# Reshaping a minibinder against a YbjN domain

A phenylalanine lay exposed on a β-strand of our target, a YbjN domain-containing protein from Polyangiaceae, with charged side chains and serine-bearing loops around it. A 64-residue minibinder covered this site with its second and third helices. Nothing here was measured: structures and outcomes alike were computed.

Target sequence: MDVETVRGWLERLDYEVKDEGPKTLRVFPRRPGAEALPPYFIQCSEHWLMLSLLPVLSSRIQPSPELPRRLLLLNRDMRIAKFAQGSGGEVVLCAELPTESLDFPEFADATERLVKYFHHYHDYLASP

Starting binder: MKPPSEMTDKEIVAVAETTDDPELAQAALREAKRRLSDSDDPETKDLAQRAIFIHVQREREAAQ

In silico complex, binder last:
Amino acid sequence: MDVETVRGWLERLDYEVKDEGPKTLRVFPRRPGAEALPPYFIQCSEHWLMLSLLPVLSSRIQPSPELPRRLLLLNRDMRIAKFAQGSGGEVVLCAELPTESLDFPEFADATERLVKYFHHYHDYLASP
Amino acid sequence: MKPPSEMTDKEIVAVAETTDDPELAQAALREAKRRLSDSDDPETKDLAQRAIFIHVQREREAAQ
């Protein structure tokens, strides 16, 4: 997938975009006062477009012992997107889109889902 | 090799990008998380976030 195509799509959705490497974009909300997002990264490869919000939870939050169960429950309920944990316990909310016939409406829907699910579920995941 | 707590923000990112030493990788990841939490400097926070992302993405790519 061409990085410049993805940049154009993000700009159509009113995001600011910064390069983080040759195939990686960092994405920022453009509007002042927009509800904050965790760091939003997009990695472009030949066969996959990988959208990630990471870390979903601040490192200052002590995770509940129930966190893995909550992540599993939410994964049952979400479409397109999934939660995962890195080896250090970092929670990621991500979507992985095959590139062969990917278009703007599919990309926009995935982005909207990541943002929506983050805002809907953050407090539940952050709770003691 | 100096401990991650003595590394610059850019050195922490470089470790995330390049290290093959799992103990160093995890130590650098912990330091990046600490800087992201504790620092008020926007550049430090940006580089810490970048290091965390690189670390996690390298693990995900290795699984492929």

That phenylalanine was target Phe41, and binder Phe53 rested against it. A script chose swaps in the binder, and each mutant was compared with the parent, meaning the best design so far.

## E59R and R60M

In our computational screen, E59R with R60M was predicted to weaken binding greatly. Binder Glu59 had hydrogen-bonded to target Ser87, and binder Arg60 had paired with target Glu96. Losing these polar links may have mattered, but the mutant could not be placed reliably.

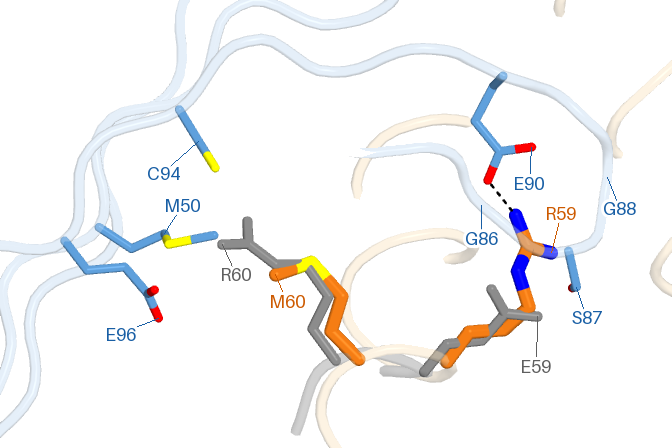
R60M and E59R near target Ser87 and Glu96, with old side chains gray, new ones orange and target residues blue. These views use one predicted model apiece and draw its polar contacts as dashes; the text goes by what most predictions agree on, which may be fewer bonds.

## R50M and E61D

The R50M, E61D mutant brought no predicted gain and no loss. Binder Met50 still leaned on target Glu20 without arginine's salt bridge, suggesting that the bridge was dispensable. Either acid at binder position 61 only grazed target Gln43.

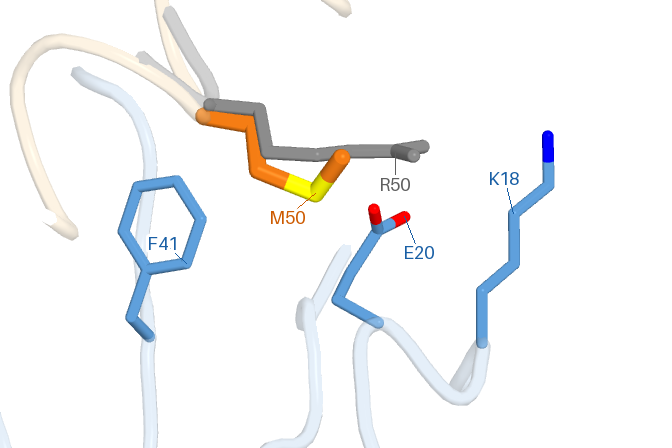
R50M beside target Lys18, Glu20 and Phe41.

## D46E and Q57L

Once D46E and Q57L were introduced, modelled binding became neither tighter nor weaker. Binder position 46 lost its salt bridges to target Lys18 and Arg26, while binder Leu57 settled against target Phe41, Gln43 and Leu54 in a shifted pose. Perhaps the packing offset the loss. The parent stayed.

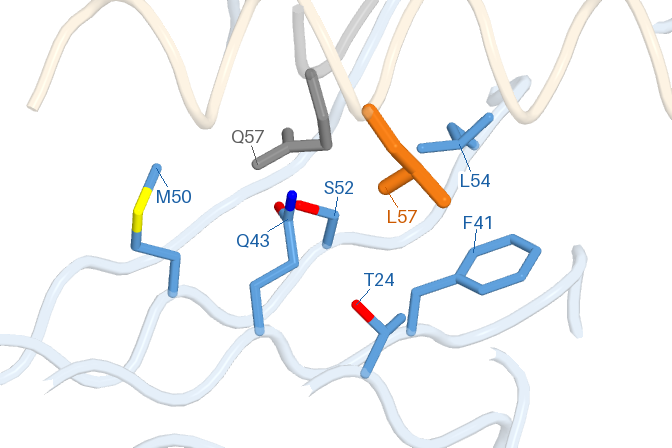
Q57L among target Phe41, Gln43 and Leu54.

## D38E and R60H

With D38E and R60H, the predicted interaction was essentially undisturbed. Binder His60 hydrogen-bonded to target Glu96, possibly standing in for arginine's salt bridge. Binder position 38 had little contact to lose.

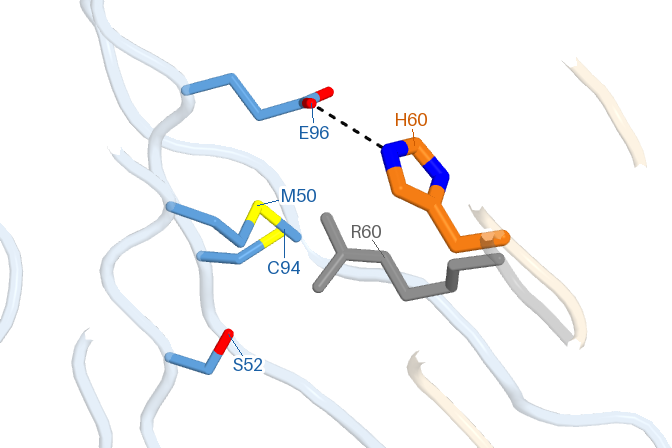
R60H near target Ser52 and Glu96.

## S37D and Q49H

As for S37D with Q49H, the binder ended up with better predicted binding, and this mutant became the parent. Binder Asp37 kept serine's backbone hydrogen bond to target Arg60 and added a hydrogen bond to target Ser59. Binder His49 stayed on target Pro39 but lost glutamine's bond to target Arg26. An acid plausibly suited that serine- and arginine-bearing loop, though neither swap was tested alone.

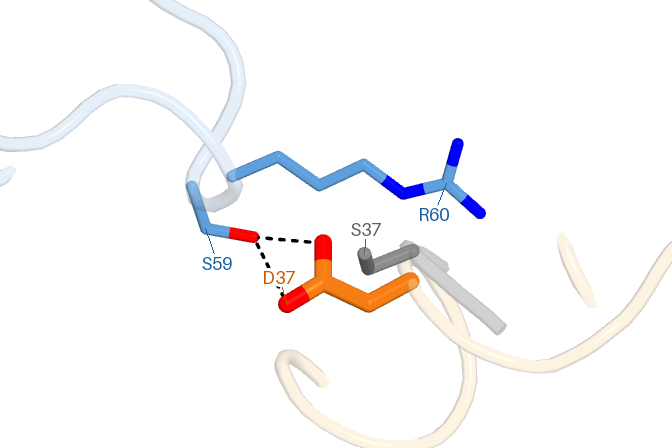
S37D beside target Ser59 and Arg60.

## R50Y and E59T

With R50Y and E59T present, the binder's hold was expected to loosen. Binder Tyr50 lay against target Glu20 and Phe41, giving up a salt bridge, and the short Thr59 lost glutamate's hydrogen bonds to target Ser87. Since R50M had shed the same bridge without apparent cost, suspicion fell more on position 59.

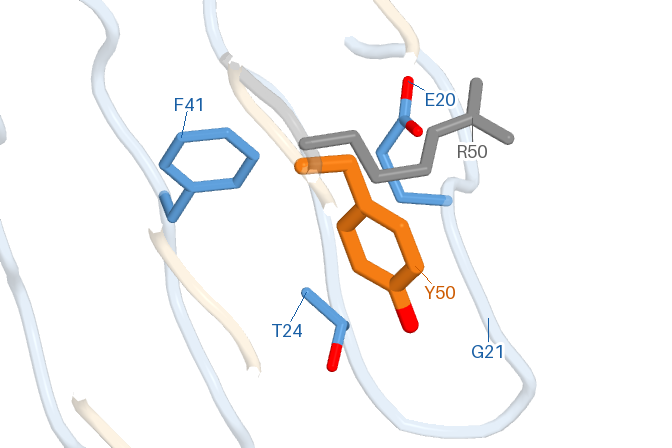
R50Y near target Glu20, Thr24 and Phe41.

## K33F and E59Q

Our screen predicted that K33F with E59Q would weaken binding sharply. Binder Lys33 had bonded to target Gly88 and Glu90, and binder Glu59 to target Ser87, so both swaps altered links to one short stretch. No dependable pose emerged to show what replaced them.

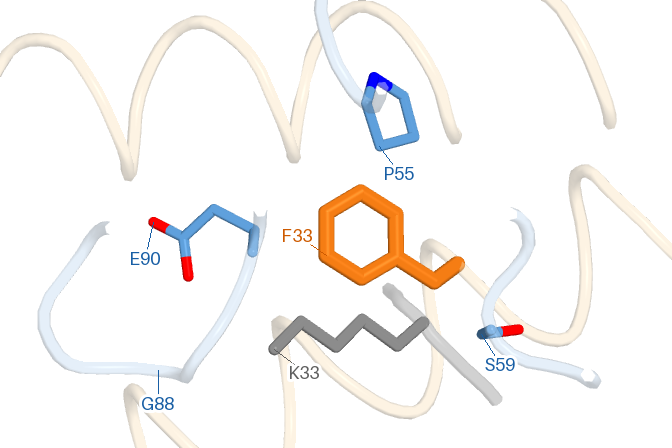
K33F near target Pro55, Ser59, Gly88 and Glu90.

## K33F and V56W

The K33F, V56W mutant was a keeper, predicted to bind better, and became the parent. Binder Val56 had touched target Leu54 and Glu90; tryptophan spread across target Leu54, Ala84, Gly86 and Val92, a patch whose small and nonpolar residues could accommodate a broad ring. Binder Phe33 traded lysine's polar bonds for packing against target Pro55, Ser59 and Glu90. K33F had now appeared in both a loss and a gain, so its partner swap evidently mattered.

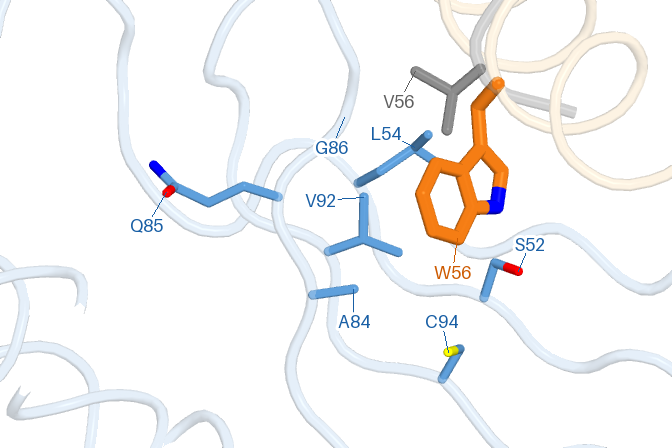
V56W over target Leu54, Ala84, Gly86 and Val92.

## Q26R and R60K

Once Q26R and R60K were introduced, the design became a weaker binder in the model. Binder Arg26 lost glutamine's hydrogen bond to target Ser87. Binder Lys60 preserved the salt bridge to target Glu96, which made position 26 the likelier cause without clearing the lysine.

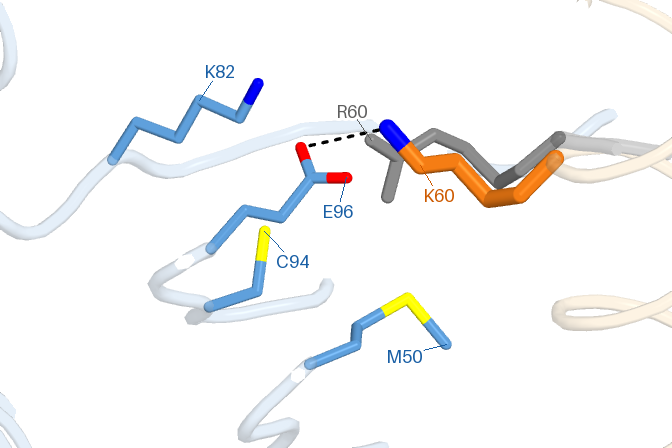
R60K among target Met50, Lys82 and Glu96.

## Q26R and E59A

Due to Q26R and E59A, the computed interaction was undermined. Binder Gln26 and Glu59 had both hydrogen-bonded to target Ser87; arginine merely brushed it, and alanine had no polar side chain to offer. New contacts with target Met50 and Ser52 apparently did not compensate.

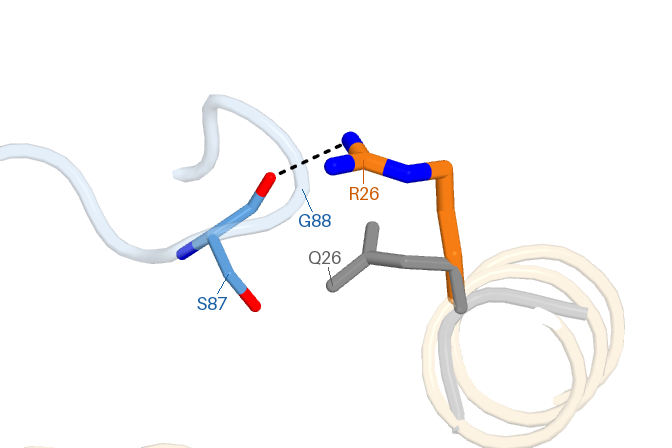
Q26R beside target Ser87 and Gly88.

## Q26R and F53L

As for Q26R with F53L, predicted binding ended up far worse. Binder Phe53 had spanned target Thr24, Phe41 and Leu54, whereas leucine reached only Phe41. Binder Arg26 again lost the bond to target Ser87. The fall exceeded those of the other Q26R mutants, suggesting that the flat ring's coverage mattered.

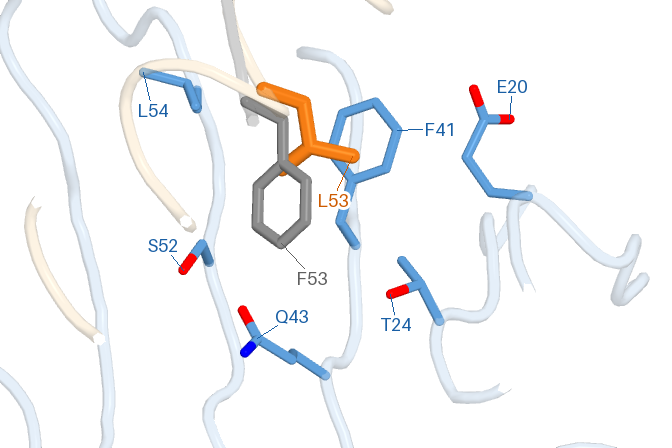
F53L near target Thr24, Phe41 and Leu54.

## F53Y and W56V

With F53Y and W56V present, the modelled hold loosened drastically, and the binder found no trustworthy position. One swap removed the ring covering target Ala84, Gly86 and Val92. The other added a hydroxyl, which can be costly to bury, to the ring beside target Phe41. Either could have hurt.

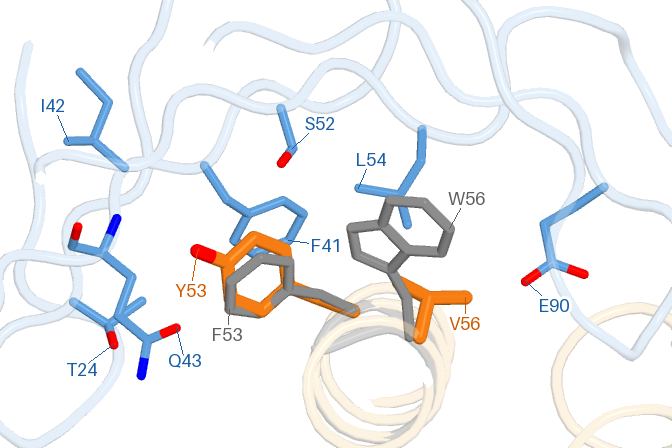
W56V and F53Y, laid onto the parent's pose, near target Phe41, Leu54 and Glu90.

## H49Q and Q57M

In our screen, H49Q with Q57M was predicted to weaken binding. Binder Gln49 recovered its hydrogen bond to target Arg26, while binder Met57 lost one to target Gln43 and reached target Met50. The salt bridge to target Arg60 passed from binder Asp37 to Asp38. These trades did not clearly explain the decline.

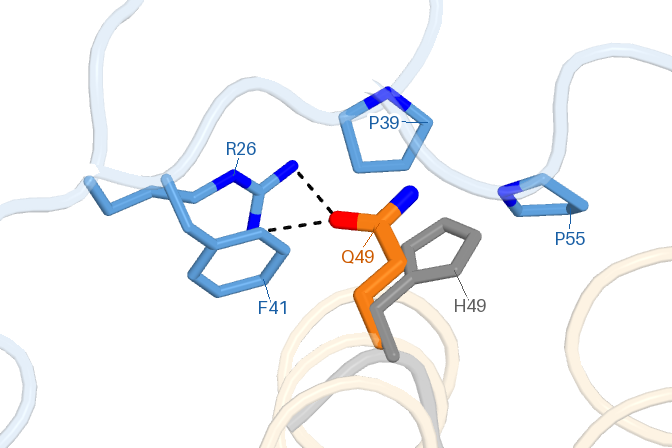
H49Q beside target Arg26 and Pro39.

## D37W and R60L

The D37W, R60L mutant was one to drop, with far worse predicted binding. Binder Asp37 had paired with target Arg60, and binder Arg60 with target Glu96. Hydrophobic replacements could form neither salt bridge, a plausible cause, although the new complex was too uncertain to inspect.

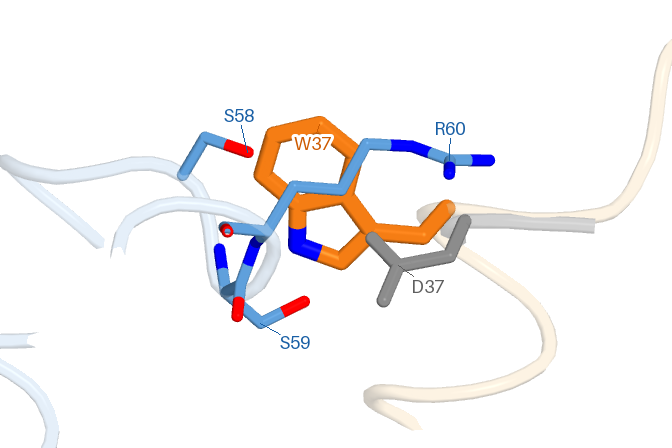
D37W, laid onto the parent's pose, beside target Ser58, Ser59 and Arg60.

## H49E and F53W

Once H49E and F53W went in, the design was computed to be a weaker binder. Binder Glu49 gained a salt bridge to target Arg26. Binder Trp53 reached target Gln43 and Met50 but left Leu54, and binder Trp56 lost target Ala84. The larger ring may have unsettled the neighbouring fit.

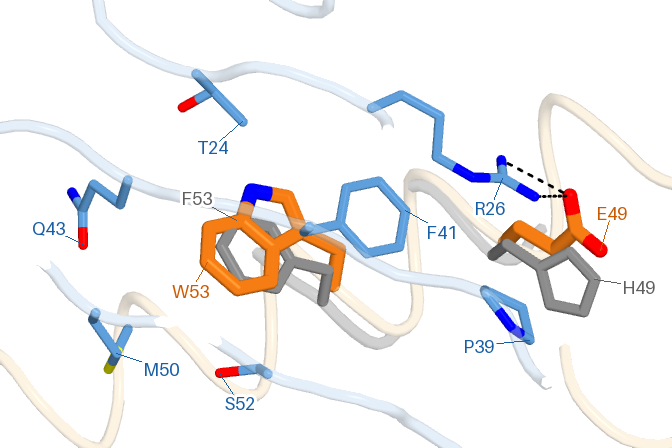
F53W and H49E among target Arg26, Phe41, Gln43 and Met50.

## I52L and Q57F

Due to I52L and Q57F, the predicted interaction was reinforced, and both were carried forward. Binder Gln57 had engaged only target Gln43; phenylalanine covered target Phe41, Ile42, Gln43, Met50 and Ser52. Binder Leu52 met target Glu90, where isoleucine had just skimmed target Leu54. Burying more of the strands probably outweighed the polar links lost elsewhere, though the two swaps shared the credit.

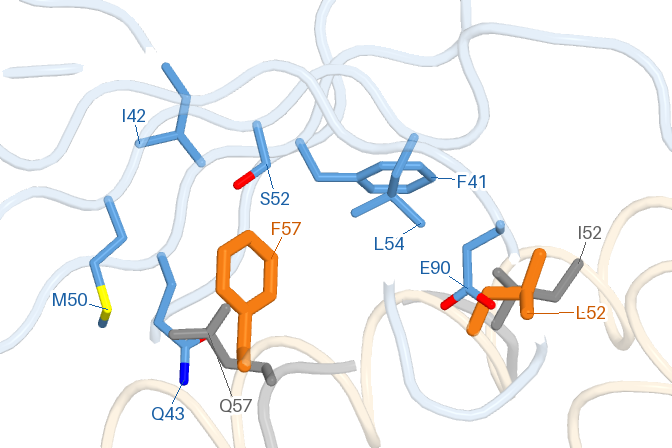
Q57F and I52L near target Phe41, Gln43, Met50 and Glu90.

## F33E and D37A

As for F33E with D37A, the binder was predicted to do about as well as before, so the parent stayed. Binder Glu33 gave up the ring's packing and sat near the like-charged target Glu90, while binder Ala37 lost hydrogen bonds to target Ser58 and Ser59. New bonds from binder Ser39 and Asp40 to target Arg60 may have compensated.

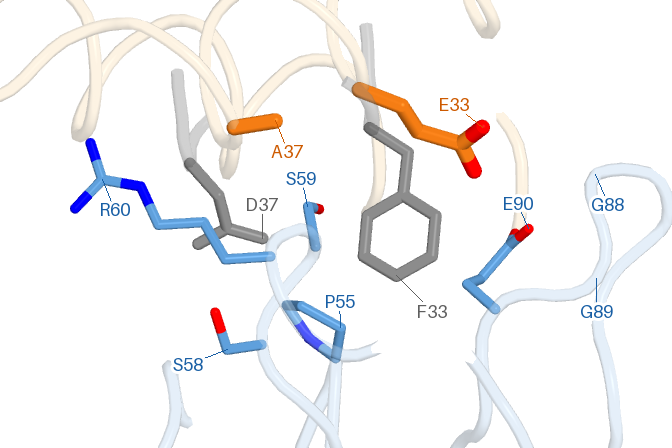
F33E and D37A near target Ser58, Ser59, Arg60 and Glu90.

## L29R and F57D

With L29R and F57D in place, the hold was expected to loosen severely. Binder Arg29 gained bonds to target Ser87 and Glu90, but binder Asp57 retained only target Met50 from the ring's broad footprint. A short, charged side chain probably fitted poorly on that partly nonpolar surface.

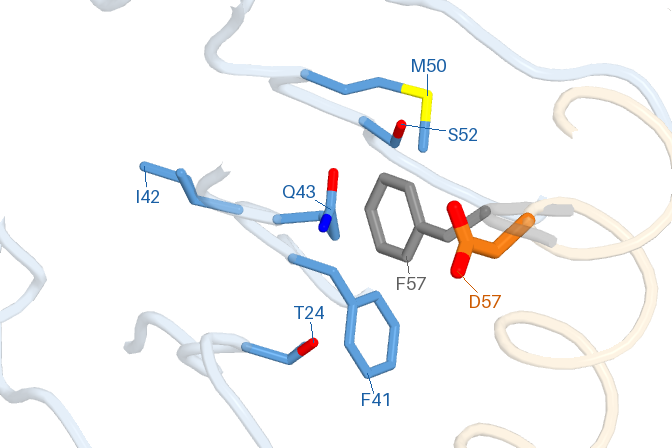
F57D among target Phe41, Gln43 and Met50.

## F53Y and F57Q

Our screen predicted much weaker binding for F53Y with F57Q. Binder Tyr53 kept most of phenylalanine's contacts, while binder Gln57 retreated to target Gln43 alone. This again suggested that the ring at 57 mattered, but both mutants containing F53Y fared very poorly, so the hydroxyl remained suspect.

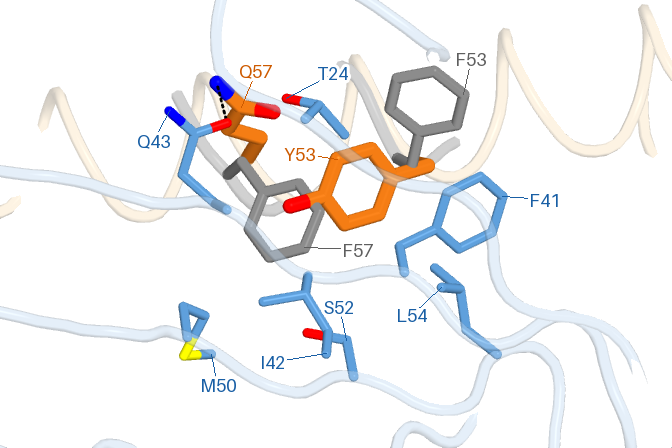
F53Y and F57Q near target Thr24, Phe41, Gln43 and Leu54.

## What this target wanted

The best design carried S37D, Q49H, K33F, V56W, I52L and Q57F. It was predicted to bind far better than the start, with a confidently modelled interface.

Final binder: MKPPSEMTDKEIVAVAETTDDPELAQAALREAFRRLDDSDDPETKDLAHRALFIHWFREREAAQ

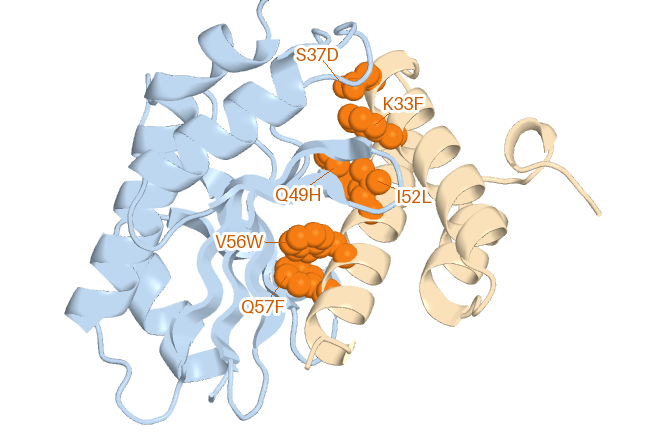
The final complex, with the target pale blue, the binder pale orange and side chains that differ from the start as orange spheres.

Because the swaps came in pairs, each preference remained an inference. Above all, the predictions favored three aromatic side chains on the binder's third helix: Phe53 over target Thr24, Phe41 and Leu54; Trp56 over target Leu54, Ala84, Gly86 and Val92; and Phe57 over target Phe41, Gln43 and Met50.

Around that core, they favored a side chain at binder position 60 able to bond with target Glu96, such as arginine or histidine, and keeping binder Gln26 and Glu59, the early partners of target Ser87. Binder Phe33 and Asp37 engaged the loop around target Ser59 but could be replaced together at little predicted cost.

The swaps to avoid, on these predictions, were leucine, tyrosine or tryptophan at binder position 53, shrinking 56, a polar side chain at 57, a hydrophobic one at 60, and arginine at 26. An added salt bridge at the rim did not rescue mutants that disturbed the aromatic core.